# Fitting two helices to head decoration protein D

How does a binder grip a surface where charged side chains mingle with small nonpolar ones and exposed backbone? Charges and backbone need partners to replace the water they give up, while nonpolar groups need a close fit. That is the problem posed by this site on bacteriophage lambda head decoration protein D, from Hyphomicrobiales.

The target sequence: MSEAKKVSRRKGDDYAHPVKAAVSIGGGRLVVIDGTGFAQEGHEAAGLTVAGLAHSSVDNSKGADGAKTVSTMRGKELYRFENDVADPVTRAHLNASCYIVDSETVSSSSNTSARSEAGIVRDLDDTGVWVEFN

The starting design, a 69-residue minibinder with two helices: SLEELREMIEAMRERLRDMRREIQRQGLAAAAAAAAGAEGESGAVAEYRRQREEYRRLRQQFYRRVDQQ

Co-folded model of the target and the binder:
């Protein structure tokens, strides 16, 4: 007979992450975790994972890795991003992945896998691209 | 210096944002150009793409220097 396992749980919408050395993160901007496990603003690179949007600005420009933390929001909400104009998200991309161009901009193109996924496109309107994080 | 590079990156980010806004206002996005039967992208979009690539390279340079400290 398998013994019972004690259950631990907590709310899963907000997380704090150690911030990469020498960077700043603007409030409301996309936060990613790189291969070293530290947070920075979203940008074009492979191998990044989305942490969410920064609740507030964090300035680690003079600090070492992890000297500051950033709190991120990553709920079951849609988050609005600017649409890249060279490789735009269109209605043909609804319910498909979109890709990180910078901390406020997404694209329909992975740029031959040079970009990491931002999430799933759920809607487009005249204000931007509405993205669901996974 | 690392600070100078950071300032350049921030300035380029703002420039790219301004270019995106202008291109969108003029309806020159790549999808619009493709719908009009153009085989390539407009001069404004081509310039935006060049600046976006330079921004990417500048960010890479910055983070390589950070990682070397």
């Amino acid at each position: 007979m398998s013994e019972a396992k004690k259950v631990s749980r907590r709310k899963g919408d907000d997380y704090a992450h150690p911030v990469k050395a020498a960077v700043s993160i603007g409030g409301g901007r996309l936060v990613v975790i790189d291969g070293t496990g530290f947070a920075q603003e979203g940008h074009e690179a492979a191998g990044l994972t989305v942490a969410g949007l920064a609740h507030s600005s964090v300035d680690n420009s003079k600090g070492a890795d992890g000297a500051k933390t950033v709190s991120t929001m990553r709920g079951k909400e849609l988050y609005r991003f600017e649409n890249d104009v060279a490789d735009p998200v269109t209605r043909a991309h609804l319910n498909a992945s979109c890709y990180i161009v910078d901390s406020e901009t997404v694209s329909s193109s992975s740029n031959t896998s040079a970009r990491s996924e931002a999430g799933i496109v759920r809607d487009l309107d005249d204000t931007g691209v509405w993205v669901e994080f996974n | 210096s690392l600070e100078e590079l950071r300032e350049m990156i921030e300035a380029m980010r703002e420039r790219l944002r301004d270019m995106r806004r202008e291109i969108q206002r003029q309806g020159l996005a790549a999808a619009a150009a493709a719908a009009a039967g153009a085989e390539g992208e407009s001069g404004a979009v081509a310039e935006y793409r060049r600046q976006r690539e330079e921004y990417r390279r500048l960010r890479q340079q910055f983070y390589r220097r950070v990682d070397q400290q």

Every complex here is a computer model, and every binding outcome a prediction drawn from it. Each variant makes replacements in the parent, the best design so far, and is compared with it.

## 1. L2F and R56K

What follows from an aromatic ring in the first helix and a different positive side chain in the second? L2F with R56K is predicted to be tolerated, without improving on the parent. F2 finds target A22, where leucine had no steady contact. K56 keeps the salt bridge to target E44 but loses arginine's packing, and binder Y48 and R52 each lose a polar contact. These changes may offset one another.

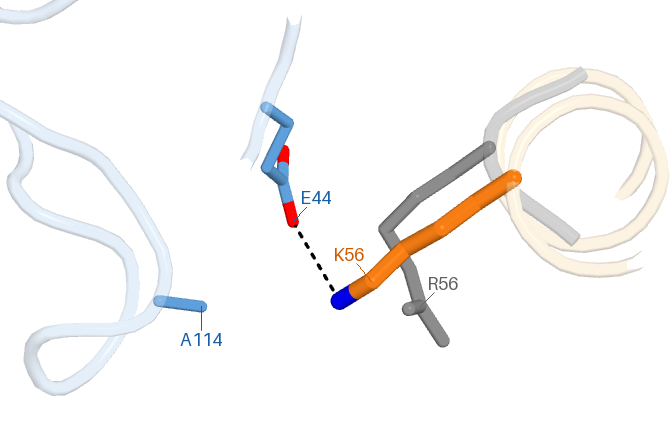
R56K beside target E44 and A114, with the old side chain gray, the new one orange and target residues blue. These views use one predicted model apiece and draw its polar contacts as dashes; a bond that most other predictions lack is treated as absent in the text.

## 2. A30P

Can proline stand in for alanine in the first helix? A30P brings no predicted change, so the parent stays. The backbone hydrogen bond to target V85 disappears, packing against target P88 remains, and binder R13 gains a hydrogen bond to target S103. The backbone bond seems dispensable.

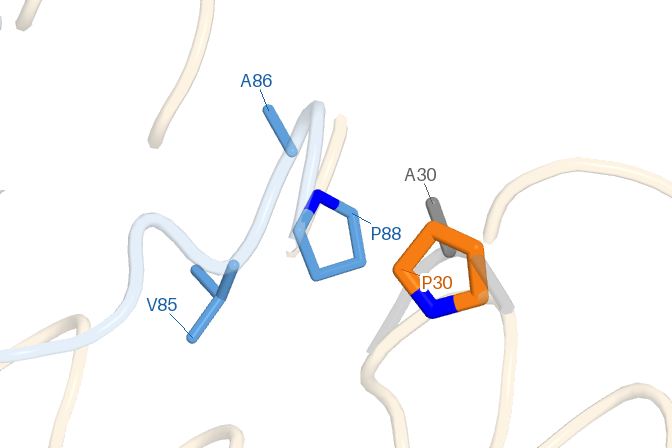
A30P near target V85, A86 and P88.

## 3. R17Q and R20P

What if two first-helix arginines become glutamine and proline? R17Q with R20P gives a large predicted loss. Both arginines formed salt bridges with target E82 and E104, and R20 also with D102. Now Q17 rests against target V85, P20 has no steady partner, and the binder shifts. Lost charge pairing and a proline-strained helix could both contribute.

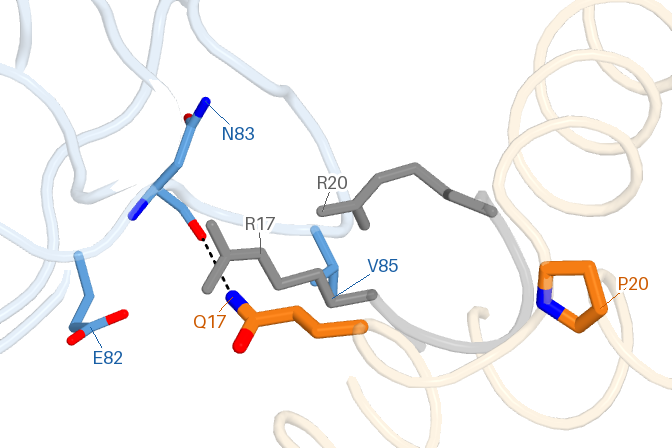
R17Q and R20P near target E82, N83 and V85, with the parent laid onto the new pose.

## 4. A30I and R56V

How does a branched, nonpolar side chain in each helix fare? A30I with R56V is predicted to be severely damaging. The model cannot place the binder with confidence, so new contacts cannot be read. Isoleucine may crowd target V85 and P88, and valine cannot form a salt bridge with target E44, but the effects are inseparable here.

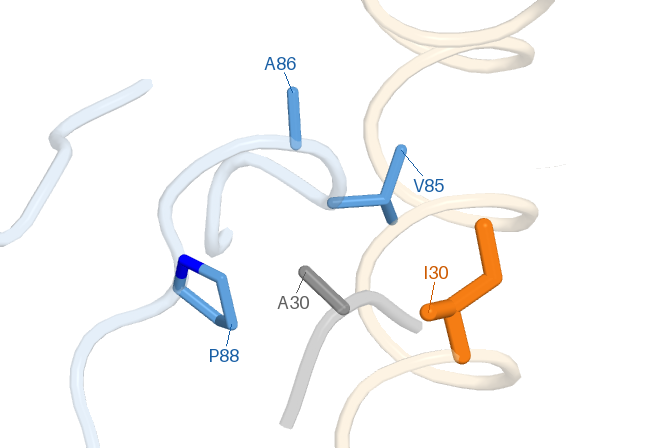
A30I near target V85, A86 and P88, with the variant laid onto the parent's pose.

## 5. A30F

What does phenylalanine alone do at position 30? A30F is a far poorer predicted binder, again without a reliable placement. Since alanine and proline both fit against target P88, the likely explanation is that only a compact side chain has room.

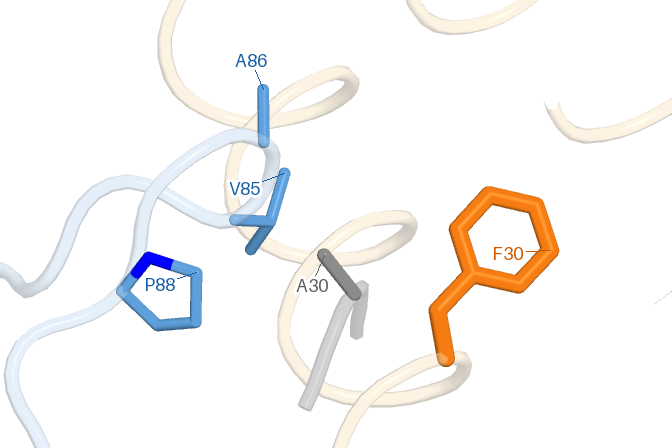
A30F near target V85, A86 and P88, with the variant laid onto the parent's pose.

## 6. R17Q and R59E

Suppose one arginine turns neutral and another acidic: what then? R17Q with R59E produces a predicted loss. Q17 gives up its salt bridges and only grazes target E104, while binder R20 loses target D102 and T105. E59 still lies against target H43 but lacks arginine's hydrogen bond. Less positive charge may suit this acidic surface poorly, though neither replacement can be singled out.

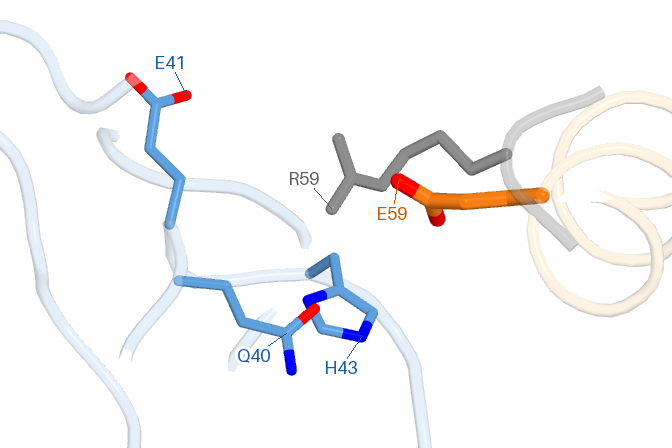
R59E beside target Q40, E41 and H43.

## 7. R56F

Will an aromatic ring serve at position 56? R56F is predicted to be damaging. The ring packs against target E44 without forming a salt bridge, and binder R52 loses its bridge to target D87. That second bridge also vanished in the tolerated lysine variant, so charge pairing with E44 looks like the important difference.

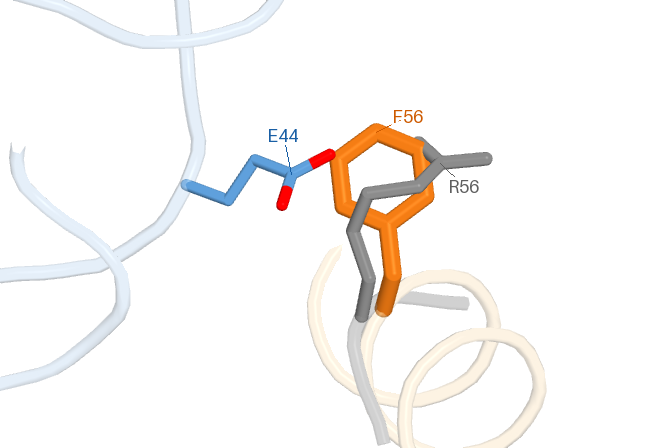
R56F beside target E44.

## 8. R21P

How does the first helix take proline at position 21? The predicted loss from R21P is large. The salt bridge to target E82 goes, the binder moves, and its R6, R17 and R20 shed contacts that new ones along the second helix apparently cannot replace. Proline lacks the backbone hydrogen a helix needs, so distortion may matter as much as charge.

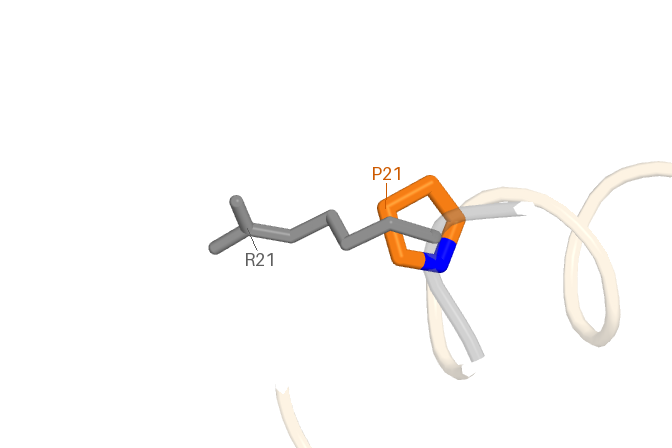
R21P, with the parent laid onto the new pose and no target residue close enough to draw.

## 9. R59Y

And tyrosine at position 59? R59Y gives a predicted gain and becomes the parent. Tyrosine keeps the packing against target H43 while losing the hydrogen bond. Binder R52, Y55 and F62 gain packing on target D84, D102 and V23 respectively, although some contacts lapse, including binder Y63's hydrogen bond to target Q40. A ring against histidine may seat the second helix more snugly.

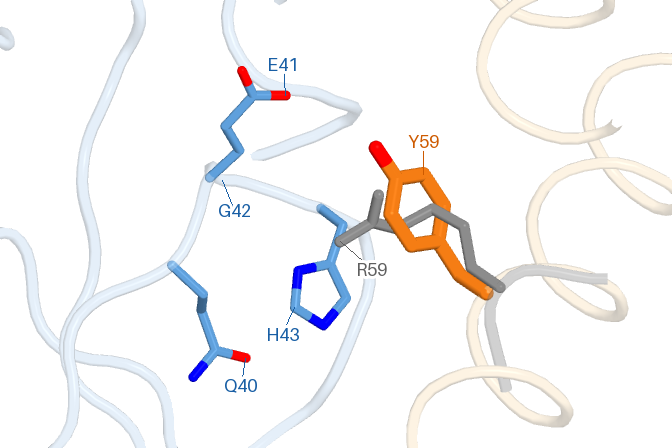
R59Y beside target Q40, E41, G42 and H43.

## 10. A31K and Y55Q

What comes of adding a lysine and exchanging a tyrosine for glutamine? A31K with Y55Q is predicted to be advantageous, and both join R59Y in the new parent. K31 merely brushes target V85, where alanine had no steady contact, and Q55 gives up tyrosine's packing on target D102. These contacts do not explain the gain, and neither replacement can take the credit alone.

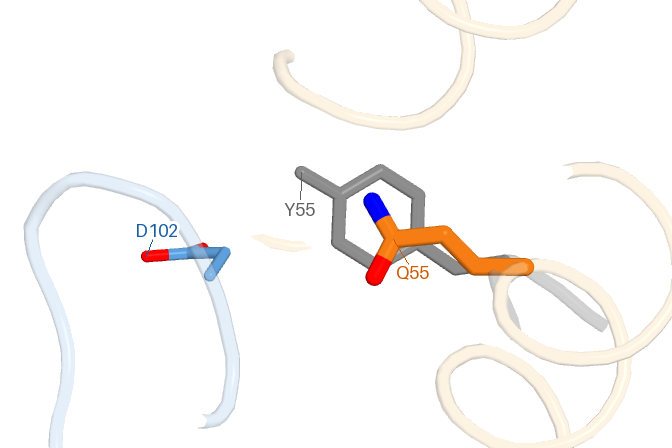
Y55Q near target D102.

## 11. E7R and R65L

Does reversing one charge and removing another matter? E7R with R65L is predicted to be neutral, and the parent stands. Neither position steadily touches the target before or after, which probably explains the indifference. Binder V45 and F62 lose packing on target A86 and A22 at no apparent cost.

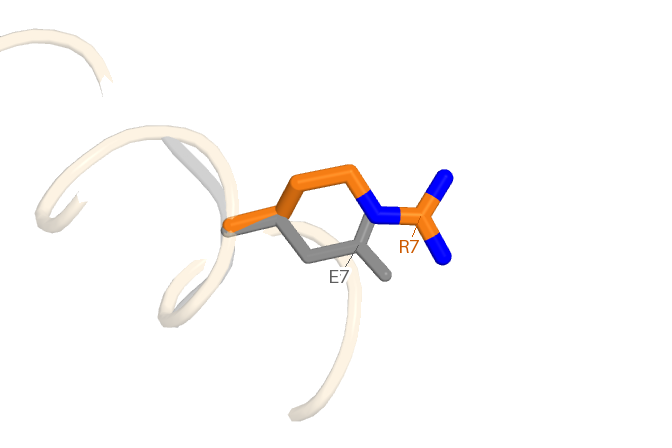
E7R, with no target residue close enough to draw.

## 12. R13Q and Q26L

What happens when the first helix gains glutamine at one position and trades it for leucine at another? R13Q with Q26L is predicted to be tolerated but is not carried forward. In this parent, R13 has left its starting partner, target E41, to bond with the backbone of target A22 and pack on S61. Q13 hydrogen-bonds to both backbones, suggesting that charge is unnecessary there. Position 26 stays out of contact, while binder K31 gains a salt bridge to target E82.

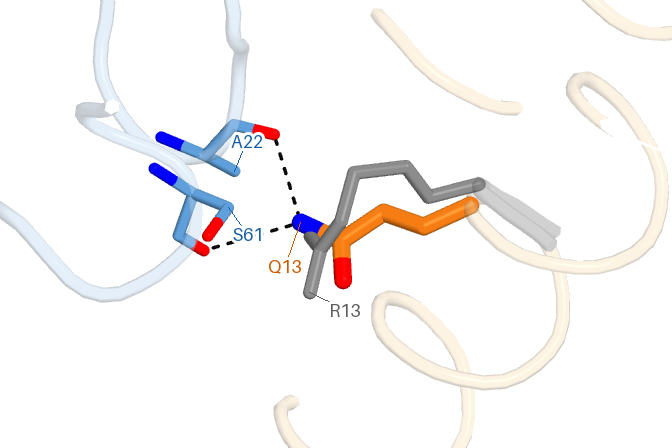
R13Q beside target A22 and S61.

## 13. Y48M and F62L

Can nonaromatic side chains replace two rings in the second helix? Y48M with F62L is a much poorer predicted binder. Y48 hydrogen-bonded to target D84 and covered V85 and A86, while F62 covered target A22 and V23. The variant has no dependable bound arrangement, perhaps because two separate anchors weaken at once.

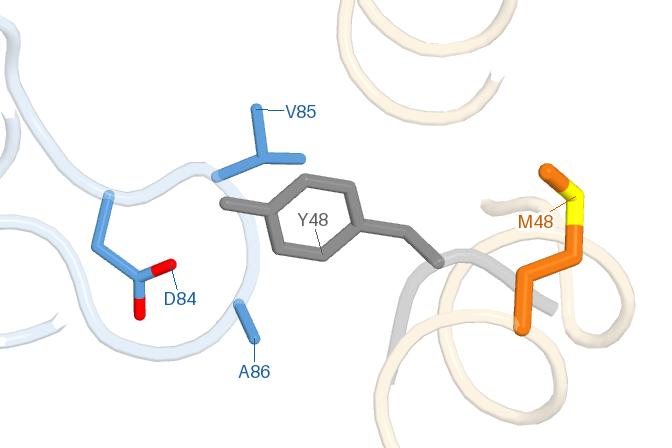
Y48M near target D84, V85 and A86, with the variant laid onto the parent's pose.

## 14. R20K and R49H

Are lysine and histidine substitutes for arginine? R20K with R49H causes a large predicted loss. In this parent, R20 lies against target R29 and pairs with E41, whereas K20 meets target E82 and V85. R49 formed a salt bridge with target D87 and packed on A86, also bonding to its backbone; H49 scarcely reaches A86 and N111. Arginine's reach and multiple hydrogen-bond donors may matter at either position.

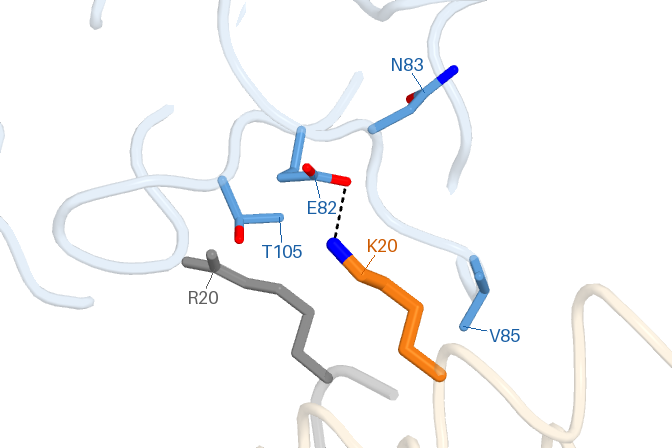
R20K near target E82, N83, V85 and T105, with the parent laid onto the new pose.

## 15. F62Y and Y63F

What if a hydroxyl moves from one ring to its neighbor? F62Y with Y63F is predicted to be damaging. Y62 gains a hydrogen bond to the backbone of target A22 but stops packing on A22 and V23, and binder V66 loses target A21. F63 keeps all of tyrosine's partners, so suspicion falls on position 62, though it is not tested alone.

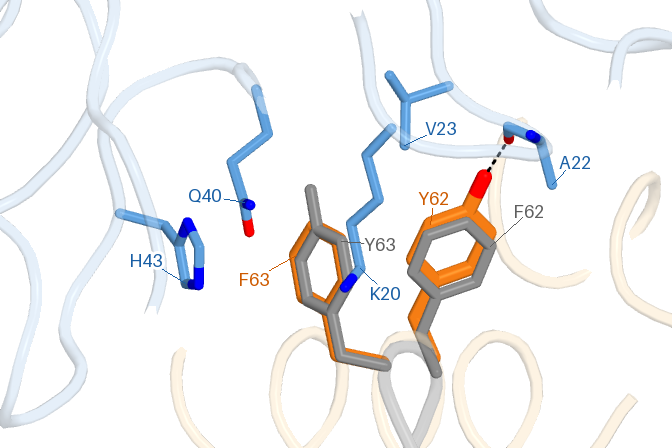
F62Y and Y63F beside target K20, A22, V23, Q40 and H43.

## 16. Q26L

What does leucine at position 26 do by itself? Q26L leaves predicted binding about the same, and the parent is retained. Neither side chain holds a target contact, and binder V45's lost packing on target A86 again seems to cost little.

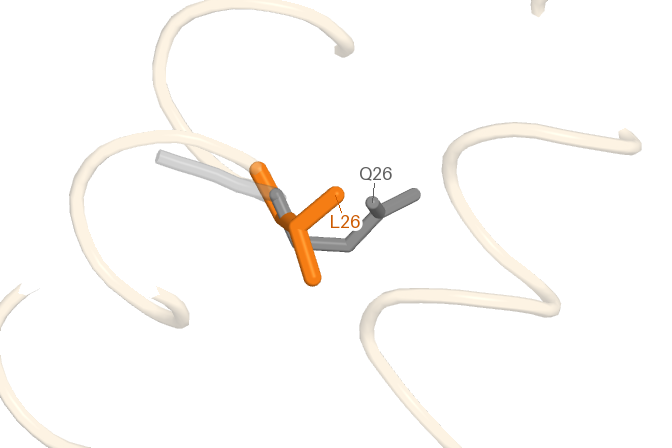
Q26L, with no target residue close enough to draw.

## What this target wants

The best design comes from variant 10 and carries A31K, Y55Q and R59Y. It is a far better predicted binder than the start, with a confidently modelled interface.

Its sequence: SLEELREMIEAMRERLRDMRREIQRQGLAAKAAAAAGAEGESGAVAEYRRQREEQRRLYQQFYRRVDQQ

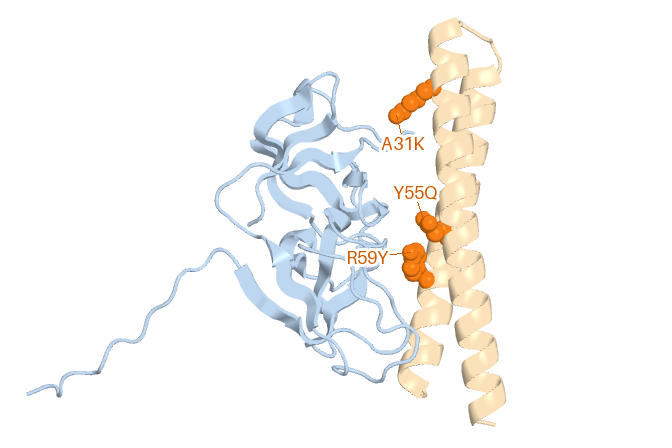
The final complex, with the target pale blue, the binder pale orange and side chains that differ from the start as orange spheres.

The predictions favor an interface carried mainly by the second helix. Aromatic side chains suit its packing positions: binder Y48 on target D84, V85 and A86, Y59 on target H43, F62 on target A22 and V23, and Y63 across target K20, V23, Q40 and H43. Binder V66 extends that patch. Long positive side chains suit the target's acids, with binder R49 at D87, R52 at D102 and arginine or lysine 56 at E44, while binder D67 pairs with target K20. In the first helix, the models favor keeping R20 by target E41 and a hydrogen-bond donor at position 13.

They disfavor bulk at position 30, proline in the middle of the first helix and loss of the charge at 56. Paired replacements also caution against removing the rings at 48 and 62 or adding a hydroxyl at 62, where close packing appears to be worth more than an extra hydrogen bond.